# Nanobody variants against a Coriobacteriia acyl-CoA thioesterase

The target is an acyl-CoA thioesterase from Coriobacteriia.

Target sequence: MIGCYDIDVRYGETDSMGVVYHGNYALYFEDARTKFLAELGFSYADMERDGLMAPIVELNVSYRTPLRYGDVARVVVYISKLTPVRVTYAYEVYRKGMDVASEKPCATGETTVCCVDASTFQPVSMKRATPALYERYVQAKRDADAQRGAEGSGVSSCGRGERNGVAQS

Starting nanobody, numbered sequentially: EVQLLESGGGLVQPGGSLRLSCAASGRSISGFILAWFRQAPGKERELVSEIDSEGDTDYADSVKGRFTISRDNSKNTLYLQMNSLKPEDTAVYYCNALGADRGGLREYWGQGTLVTVSS

Here is the predicted structure of the unmutated complex.
């Protein structure tokens, strides 16, 4: 599965130069990841009630073109790496209206998440602790790998059918 | 606090085998997720294999079927058996441990051991 989520850039997320403050990209990633997880039928709140937590153990962001107030951030998200104990999400941030098949993203990033027991903070295998979620992650990664490999672009499904500014108004 | 010490690296011909060891000290790592990473010259560090506290394993596609990760909790030691070695396996191999320690989730790294595969 490749997720594609539109997020309105808020005035409070921009700095004095009118561009999104670099730290707020992590919040766009979190929003997209939460929506991605919800599409799989899961929430972090439900996991916490079940005695699990999903701390981030690594975050990487690369910035190319700034977003501004008035833009809509189009966040593409998919699972790039998966083991029973670690999930890596990859993100590509576009401005809505860009041709995602031919244009470079405004920013890219990755988050790596580890599943832990909430009371001990010990890492646990998702295969054992939340097998239904793990099976959905495996399938979502397989589908994303197949789609990205077949089309040669990891984002072509998200931007397929959008015209390069022709229908904008 | 955990200290990790790798051993068993060296020079080997293509098709050969090596066994890497990682001895842990400071505390038991039996509850930890253990892994091997590697870094080839000019490349990013990559996950080779990991093994959880219950013994379940996972492998990078590039090493699947040739490498075997294992752990011996009684010796506080992680192993990597590397068979059918290829020049592409040339890298510094790092031991990694991830677990709850001193009230937080902590990650520990060894110093690395060099594996060179060449004819």
């Amino acid at each position: 599965m490749i997720g594609c989520y539109d997020i309105d850039v808020r005035y409070g997320e921009t700095d004095s130069m009118g561009v999104v403050y670099h730290g707020n990209y992590a919040l766009y990633f979190e929003d997209a990841r939460t929506k991605f997880l919800a599409e799989l039928g899961f929430s972090y709140a439900d996991m916490e009630r079940d005695g699990l937590m999903a701390p981030i153990v690594e975050l990487n962001v690369s910035y190319r073109t700034p977003l501004r107030y008035g833009d809509v951030a189009r966040v593409v998200v998919y699972i790039s790496k998966l083991t029973p104990v670690r999930v890596t999400y990859a993100y590509e941030v576009y401005r809505k209206g860009m041709d995602v098949a031919s244009e470079k993203p405004c920013a890219t990033g990755e988050t790596t998440v580890c599943c832990v027991d909430a009371s001990t903070f010990q890492p646990v295998s998702m295969k054992r602790a939340t097998p239904a979620l793990y099976e959905r992650y495996v399938q979502a990664k397989r589908d994303a790998d197949a789609q990205r490999g077949a089309e040669g672009s990891g984002v072509s499904s998200c931007g397929r059918g959008e015209r390069n500014g022709v229908a904008q108004s | 606090e955990v200290q990790l010490l790798e051993s068993g690296g060296g020079l080997v011909q293509p098709g050969g085998s090596l066994r890497l060891s990682c001895a842990a000290s400071g505390r038991s790592i039996s509850g930890f997720i253990l892994a091997w990473f590697r870094q080839a010259p000019g490349k990013e560090r990559e996950l080779v294999s990991e093994i959880d506290s219950e013994g379940d394993t996972d492998y990078a596609d590039s090493v699947k079927g040739r490498f075997t990760i294992s752990r011996d909790n009684s010796k506080n030691t992680l192993y990597l058996q590397m068979n059918s070695l290829k020049p592409e396996d040339t890298a510094v191999y790092y031991c990694n441990a991830l677990g709850a320690d001193r009230g937080g989730l902590r990650e520990y790294w060894g110093q690395g051991t060099l594996v060179t595969v060449s004819s």

Every structure and binding change described here is a computational prediction, and none was measured experimentally.

## CDR2 and the surface around Thr83

The first variant changes aspartate 58 to tyrosine in CDR2, where the aspartate rests against the target's Thr83 and Pro84. The edit is predicted to strengthen binding. Tyr58 has the same neighbours, and its ring probably covers the proline and the threonine methyl group better than a small carboxylate can. This variant becomes the reference, the best design so far, on which further edits are made.

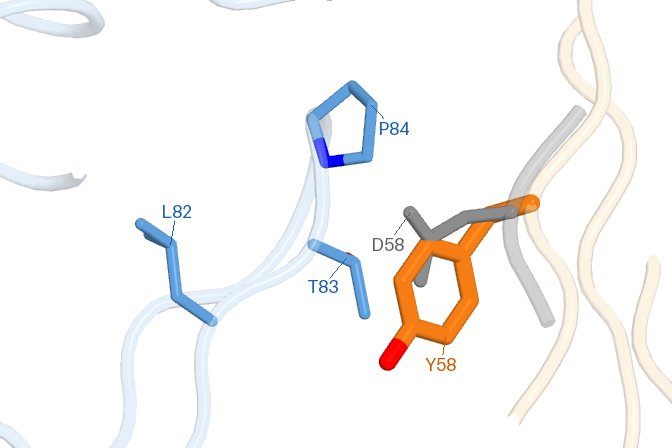
Aspartate 58 to tyrosine, with the old side chain in gray, the new one in orange and the target's Leu82, Thr83 and Pro84 in blue. These views use one predicted model apiece and draw its polar contacts as dashes; a bond that most other predictions lack is treated as absent in the text.

Also in CDR2, the next edit is glutamate 50 to glycine. The glutamate hydrogen-bonds to the target's Thr83, lies against Val85 and forms a salt bridge with Arg86. Predicted binding weakens, and the reference stays. Gly50 makes no lasting contact, and a new one between the binder's Ile33 and the target's Val124 apparently fails to cover the loss.

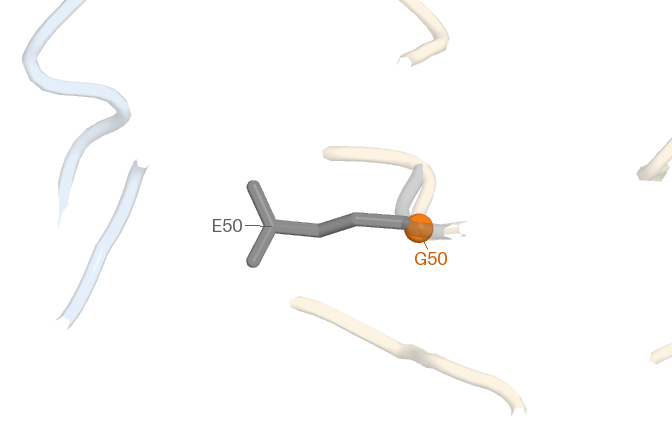
Glutamate 50 to glycine, with the old binder laid onto the new pose and no target residue near enough to draw.

## CDR3 and its surroundings

Changing glycine 104 to glutamine adds a side chain where CDR3 only grazes the target's Phe121. Predicted binding is essentially unchanged, so the edit is not kept. The glutamine is just as peripheral, which suggests spare room but little to grip.

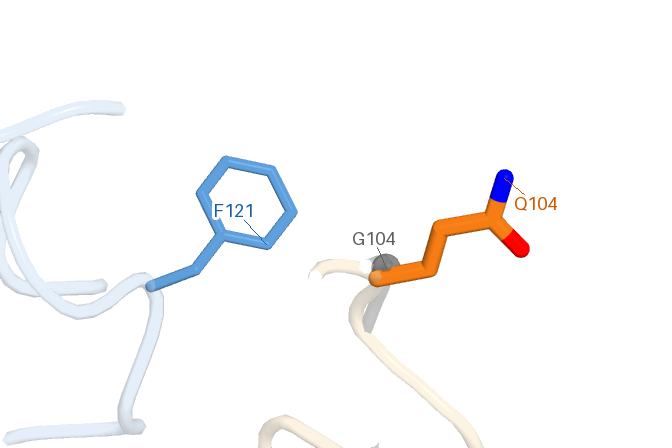
Glycine 104 to glutamine, beside the target's Phe121.

Another CDR3 glycine brushes the target's Gln122 and Pro123, and here the edit is glycine 99 to aspartate. This is predicted to diminish binding sharply and is discarded. The complex has no reliable pose, so there are no new contacts to interpret. The loop may need glycine's small size or backbone freedom here.

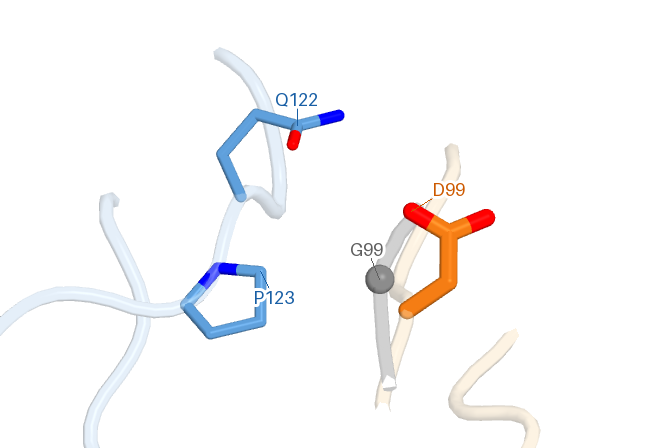
Glycine 99 to aspartate, with the target's Gln122 and Pro123.

Back at the fringe of the target's Phe121, a variant changes glycine 104 to aspartate. It leaves predicted binding about level, and the reference stands. Asp104 hardly reaches the ring, so this position seems to tolerate a charge as readily as an amide.

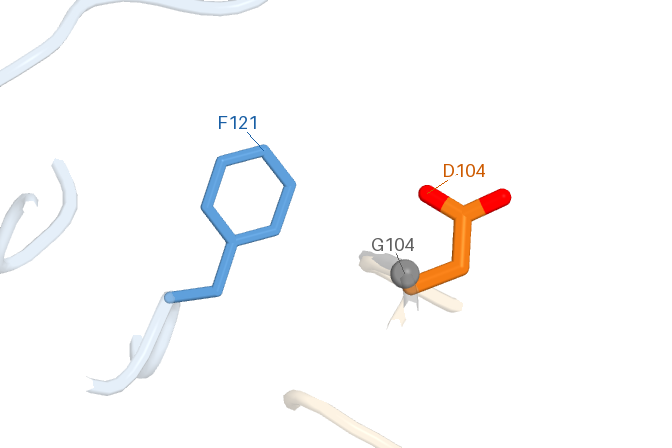
Glycine 104 to aspartate, next to the target's Phe121.

One variant combines aspartate 56 to proline with glycine 99 to asparagine. Asp56, in CDR2, forms a salt bridge with the target's Arg128, while Gly99 skims Gln122 and Pro123. Together the edits are predicted to weaken binding greatly, and neither is retained. Pro56 leans on Arg128 but cannot pair with its charge, and Asn99 adds no real contact. Either edit could be responsible.

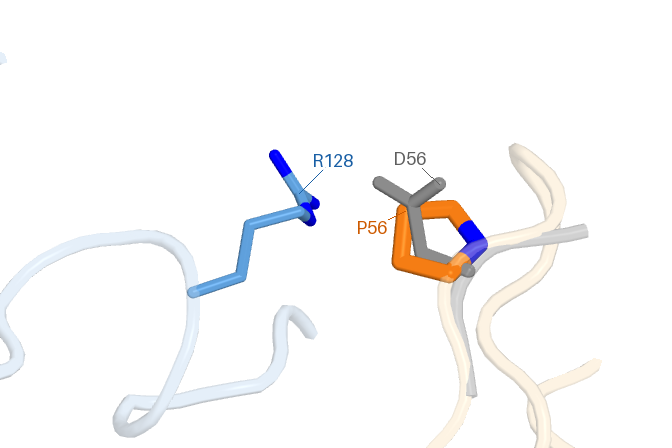
Aspartate 56 to proline near the target's Arg128, with the old binder superposed on the new pose.

Arginine 102 to glycine removes a CDR3 side chain that has no persistent partner on the target. The prediction shows no appreciable change in binding, and the reference keeps its arginine. Gly102 is equally detached, consistent with a position outside the interface.

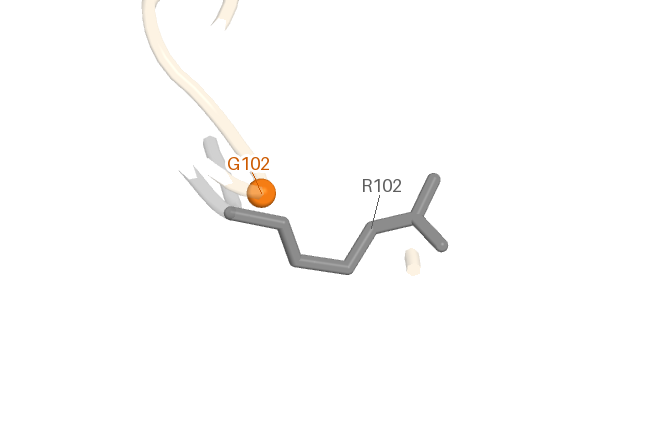
Arginine 102 to glycine, with no target residue close enough to be shown.

With leucine 105 to phenylalanine, the change falls on a CDR3 residue nestled among the target's Pro55, Val57, Cys114, Val116, Phe121 and Pro123. Binding is predicted to diminish, so the leucine stays. Phe105 no longer packs against Pro55 or Phe121, and the binder's Ala100 loses its packing against the target's Gln122. Although the ring suits a hydrophobic patch chemically, its bulk may disturb how the loop sits.

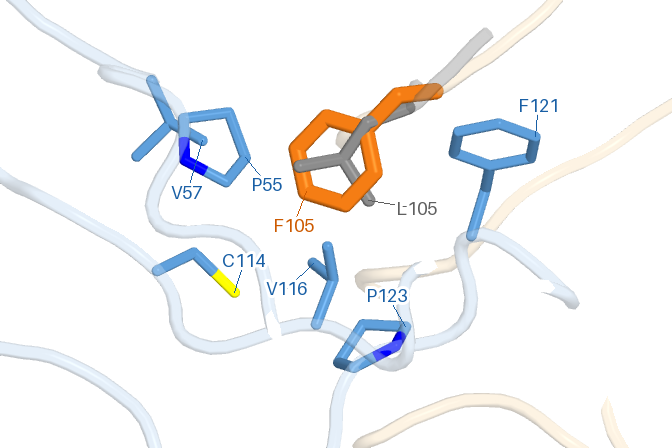
Leucine 105 to phenylalanine among the target's Pro55, Val57, Cys114, Val116, Phe121 and Pro123.

The next variant pairs tyrosine 58 to arginine with glycine 99 to alanine. The tyrosine covers the target's Thr83 and Pro84, and the glycine lies lightly against Gln122 and Pro123. A steep fall in binding is predicted, and the reference is unchanged. No dependable pose emerges, and the cost of replacing the ring cannot be separated from that of adding a methyl group at position 99.

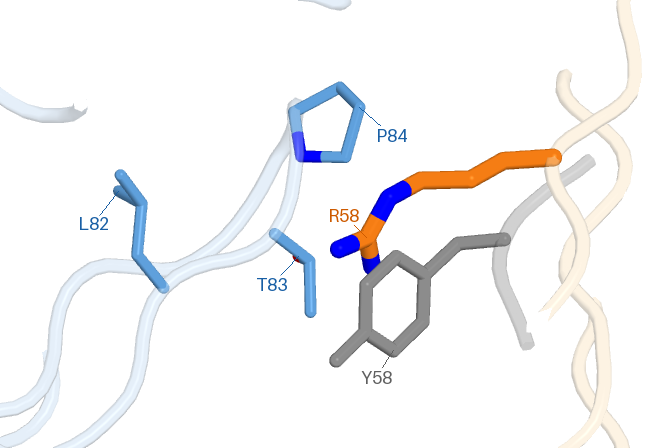
Tyrosine 58 to arginine, with the target's Leu82, Thr83 and Pro84.

## CDR1 and CDR2 around Val85

Glutamate 50 to serine shortens the side chain that engages the target's Thr83, Val85 and Arg86. Predicted binding holds roughly steady, and the edit is not carried forward. Ser50 only skims Pro84, and other binder contacts go too: Asn96 with Arg86, Tyr58 with Thr83, and Asp56 with Arg128. Instead, Asp56 forms a salt bridge with the target's Lys127 and a hydrogen bond with Ser125, which the binder's Asp52 also touches. This rearrangement may supply the compensation that the glycine variant lacks.

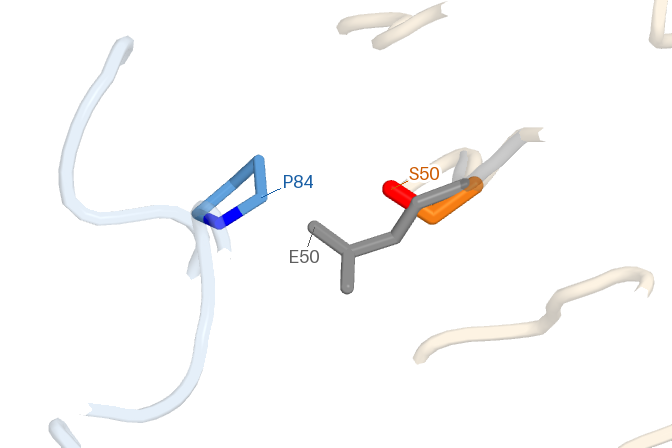
Glutamate 50 to serine beside the target's Pro84, with the old binder overlaid on the new pose.

In CDR1, isoleucine 29 to valine comes together with isoleucine 33 to valine. Ile29 has no regular contact with the target, whereas Ile33 sits against Val85 and Pro123. The pair is predicted to boost binding substantially, and this variant becomes the reference. Val29 remains out of contact, and Val33 keeps the same partners. Elsewhere, the binder's Tyr58 gains a hydrogen bond to the backbone of the target's Leu82, and the binder's Leu98 trades Pro123 for Val57. Slightly smaller side chains may let the nanobody seat better, but neither edit can be credited alone.

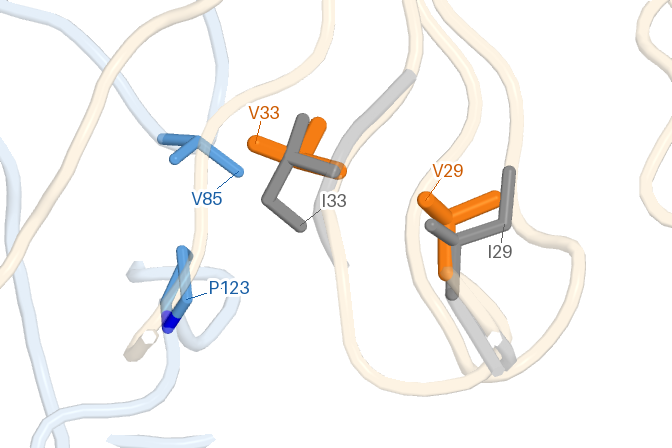
Isoleucine 33 to valine and isoleucine 29 to valine, with the target's Val85 and Pro123.

## The loop around Pro123

Glycine 31 to arginine, in CDR1, is combined with glycine 99 to serine. Both glycines make glancing contact with the target's Gln122 and Pro123. The variant is predicted to weaken binding markedly and is set aside. Arg31 only brushes Gln122, and Ser99 only Pro123. The binder's Leu98 regains Pro123, but Glu50 lets go of the target's Thr83 and Tyr58 loses its bond to Leu82. Added bulk may shift the nanobody, though the arginine's share is unknown.

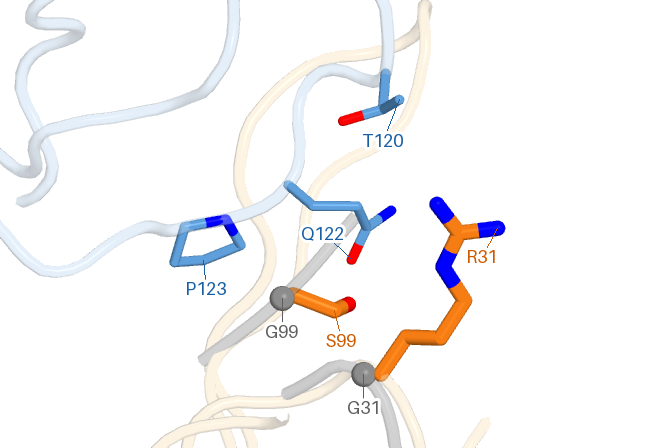
Glycine 31 to arginine and glycine 99 to serine, near the target's Thr120, Gln122 and Pro123.

Glycine 99 to isoleucine, made alone, places a hydrophobic group at that same light contact with the target's Gln122 and Pro123. Predicted binding drops heavily, and the reference holds. Ile99 scarcely touches either residue, so contacts do not explain the loss. Since charged, polar and nonpolar replacements all accompany large losses, a loop conformation that depends on glycine is a plausible cause.

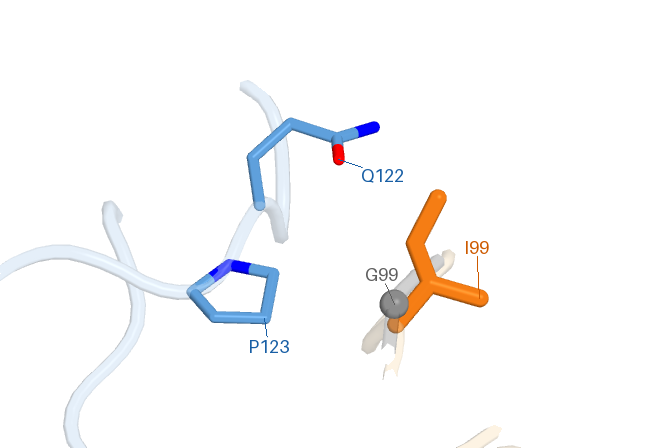
Glycine 99 to isoleucine, alongside the target's Gln122 and Pro123.

Another variant joins glutamate 50 to asparagine with leucine 105 to phenylalanine. In the current reference, Glu50 engages the target's Thr83, Val85 and Arg86, while Leu105 contacts Pro55, Cys114, Val116 and Pro123. The combination is predicted to diminish binding severely and is not adopted. Asn50 has neither the hydrogen bond nor the salt bridge, and Tyr58 loses the target's Leu82 and Thr83, although the binder's Glu54 now pairs with Arg128. Phe105 adds Val57 and Phe121, yet the binder's Ala100 again loses its packing against Gln122. Both edits may contribute, and touching more of the patch evidently does not rescue the pair.

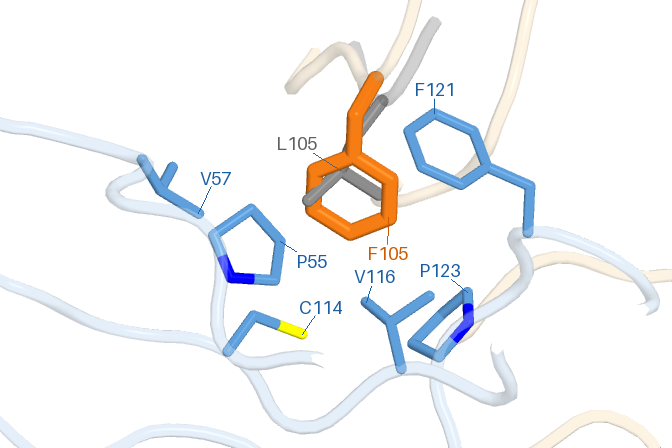
Leucine 105 to phenylalanine, shown with the target's Pro55, Val57, Cys114, Val116, Phe121 and Pro123.

## Between Cys114 and Arg86

Leucine 98 to glutamate puts a charge on a CDR3 residue that packs against the target's Val57 and Cys114. Weaker binding is predicted, so Leu98 remains. Glu98 leaves that patch to touch Pro123 and form a salt bridge with Arg86. The binder's Glu50 moves from Thr83 and Val85 to Pro84, and its Thr57 gains a backbone hydrogen bond with the target's Lys127. Arg86 already has acidic partners in the reference, so another probably cannot repay the lost hydrophobic contact.

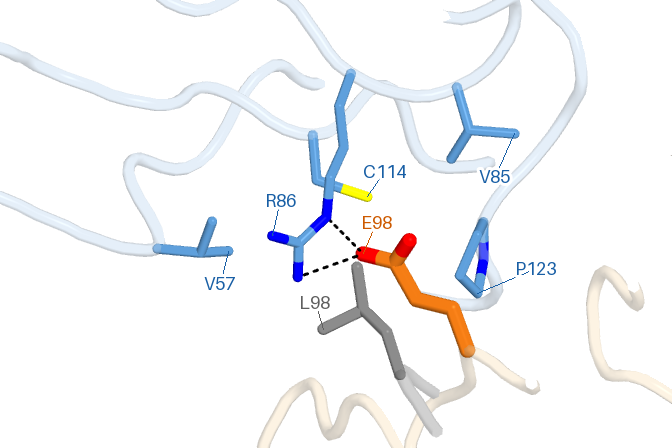
Leucine 98 to glutamate, with the target's Val57, Val85, Arg86, Cys114 and Pro123.

Leucine 98 to aspartate brings a shorter acid to the same contact with the target's Val57 and Cys114. This too is predicted to weaken binding and is dropped. Asp98 lies against Val85 and pairs with Arg86, and the whole pose shifts. The binder's Val33 slides from Pro123 to Val124, framework residues Phe37 and Leu47 find new partners, and Glu50 loses its bond to Thr83. Both acids seem to favor the arginine at the expense of the existing fit.

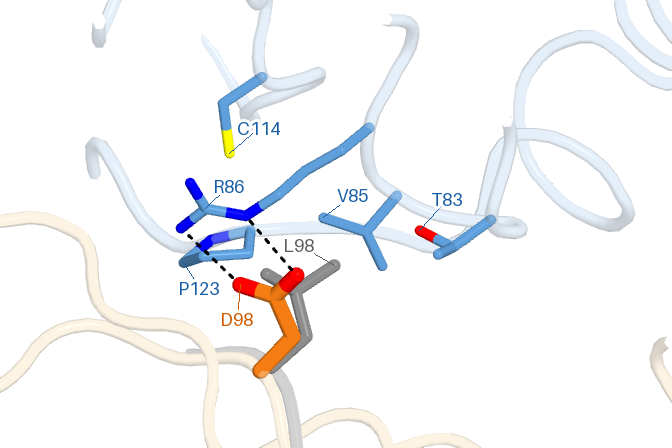
Leucine 98 to aspartate with the target's Thr83, Val85, Arg86, Cys114 and Pro123, the old binder laid onto the new pose.

Valine 33 to alanine is paired with leucine 98 to phenylalanine. The valine touches the target's Val85 and Pro123, and the leucine Val57 and Cys114. Predicted binding is much diminished, leaving the reference in place. Ala33 loses Pro123, while Phe98 keeps the leucine's partners and spreads onto Arg86 and Pro123. The binder's Glu50 loses its salt bridge with Arg86, and Tyr58 its bond to Leu82. The ring may crowd the arginine, or the alanine may leave a gap, and this variant cannot distinguish the two.

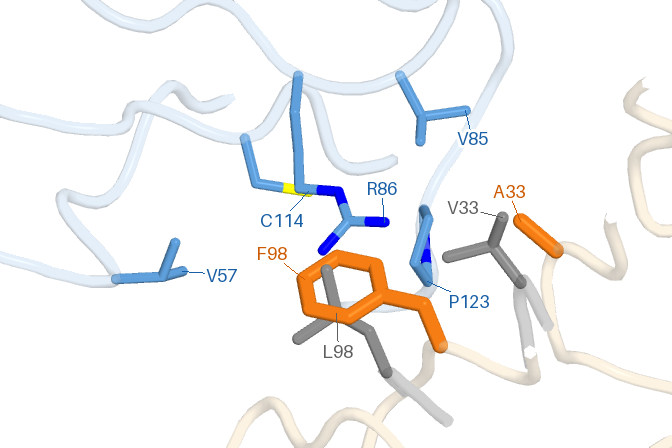
Leucine 98 to phenylalanine and valine 33 to alanine, amid the target's Val57, Val85, Arg86, Cys114 and Pro123.

## The interface as a whole

The best design carries aspartate 58 to tyrosine, isoleucine 29 to valine and isoleucine 33 to valine. It has a confidently modelled interface and is predicted to bind far more strongly than the starting nanobody.

Final sequence: EVQLLESGGGLVQPGGSLRLSCAASGRSVSGFVLAWFRQAPGKERELVSEIDSEGDTYYADSVKGRFTISRDNSKNTLYLQMNSLKPEDTAVYYCNALGADRGGLREYWGQGTLVTVSS

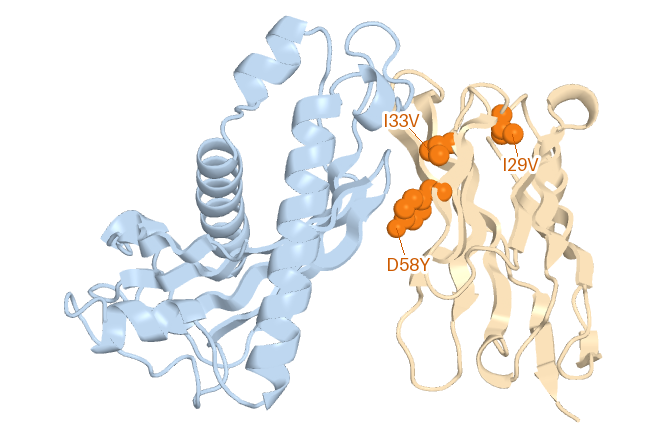
The final complex, with the target in pale blue, the binder in pale orange and the side chains that differ from the start as orange spheres.

The predictions favor medium-sized aliphatic side chains on the target's hydrophobic surface: Leu98 against Val57 and Cys114, Leu105 against Pro55, Cys114, Val116 and Pro123, and Val33 against Val85 and Pro123, with Val29 as its companion edit. They also favor tyrosine at binder position 58, covering the target's Thr83 and Pro84 and hydrogen-bonding to the Leu82 backbone.

Polar contacts complete the modelled interface. The target's Arg86 is met by the binder's Glu50, Asn96 and Glu107, and its Arg128 by Asp52 and Asp56, although serine at 50 is tolerated with rearranged contacts. In CDR3, Ala100 makes a backbone hydrogen bond with the target's Gln122, while positions 102 and 104 appear permissive.

The predictions argue against glycine at binder position 50, acids at 98 and phenylalanine at 105. Most consistently, they favor keeping glycine at 99, however little of the target it touches.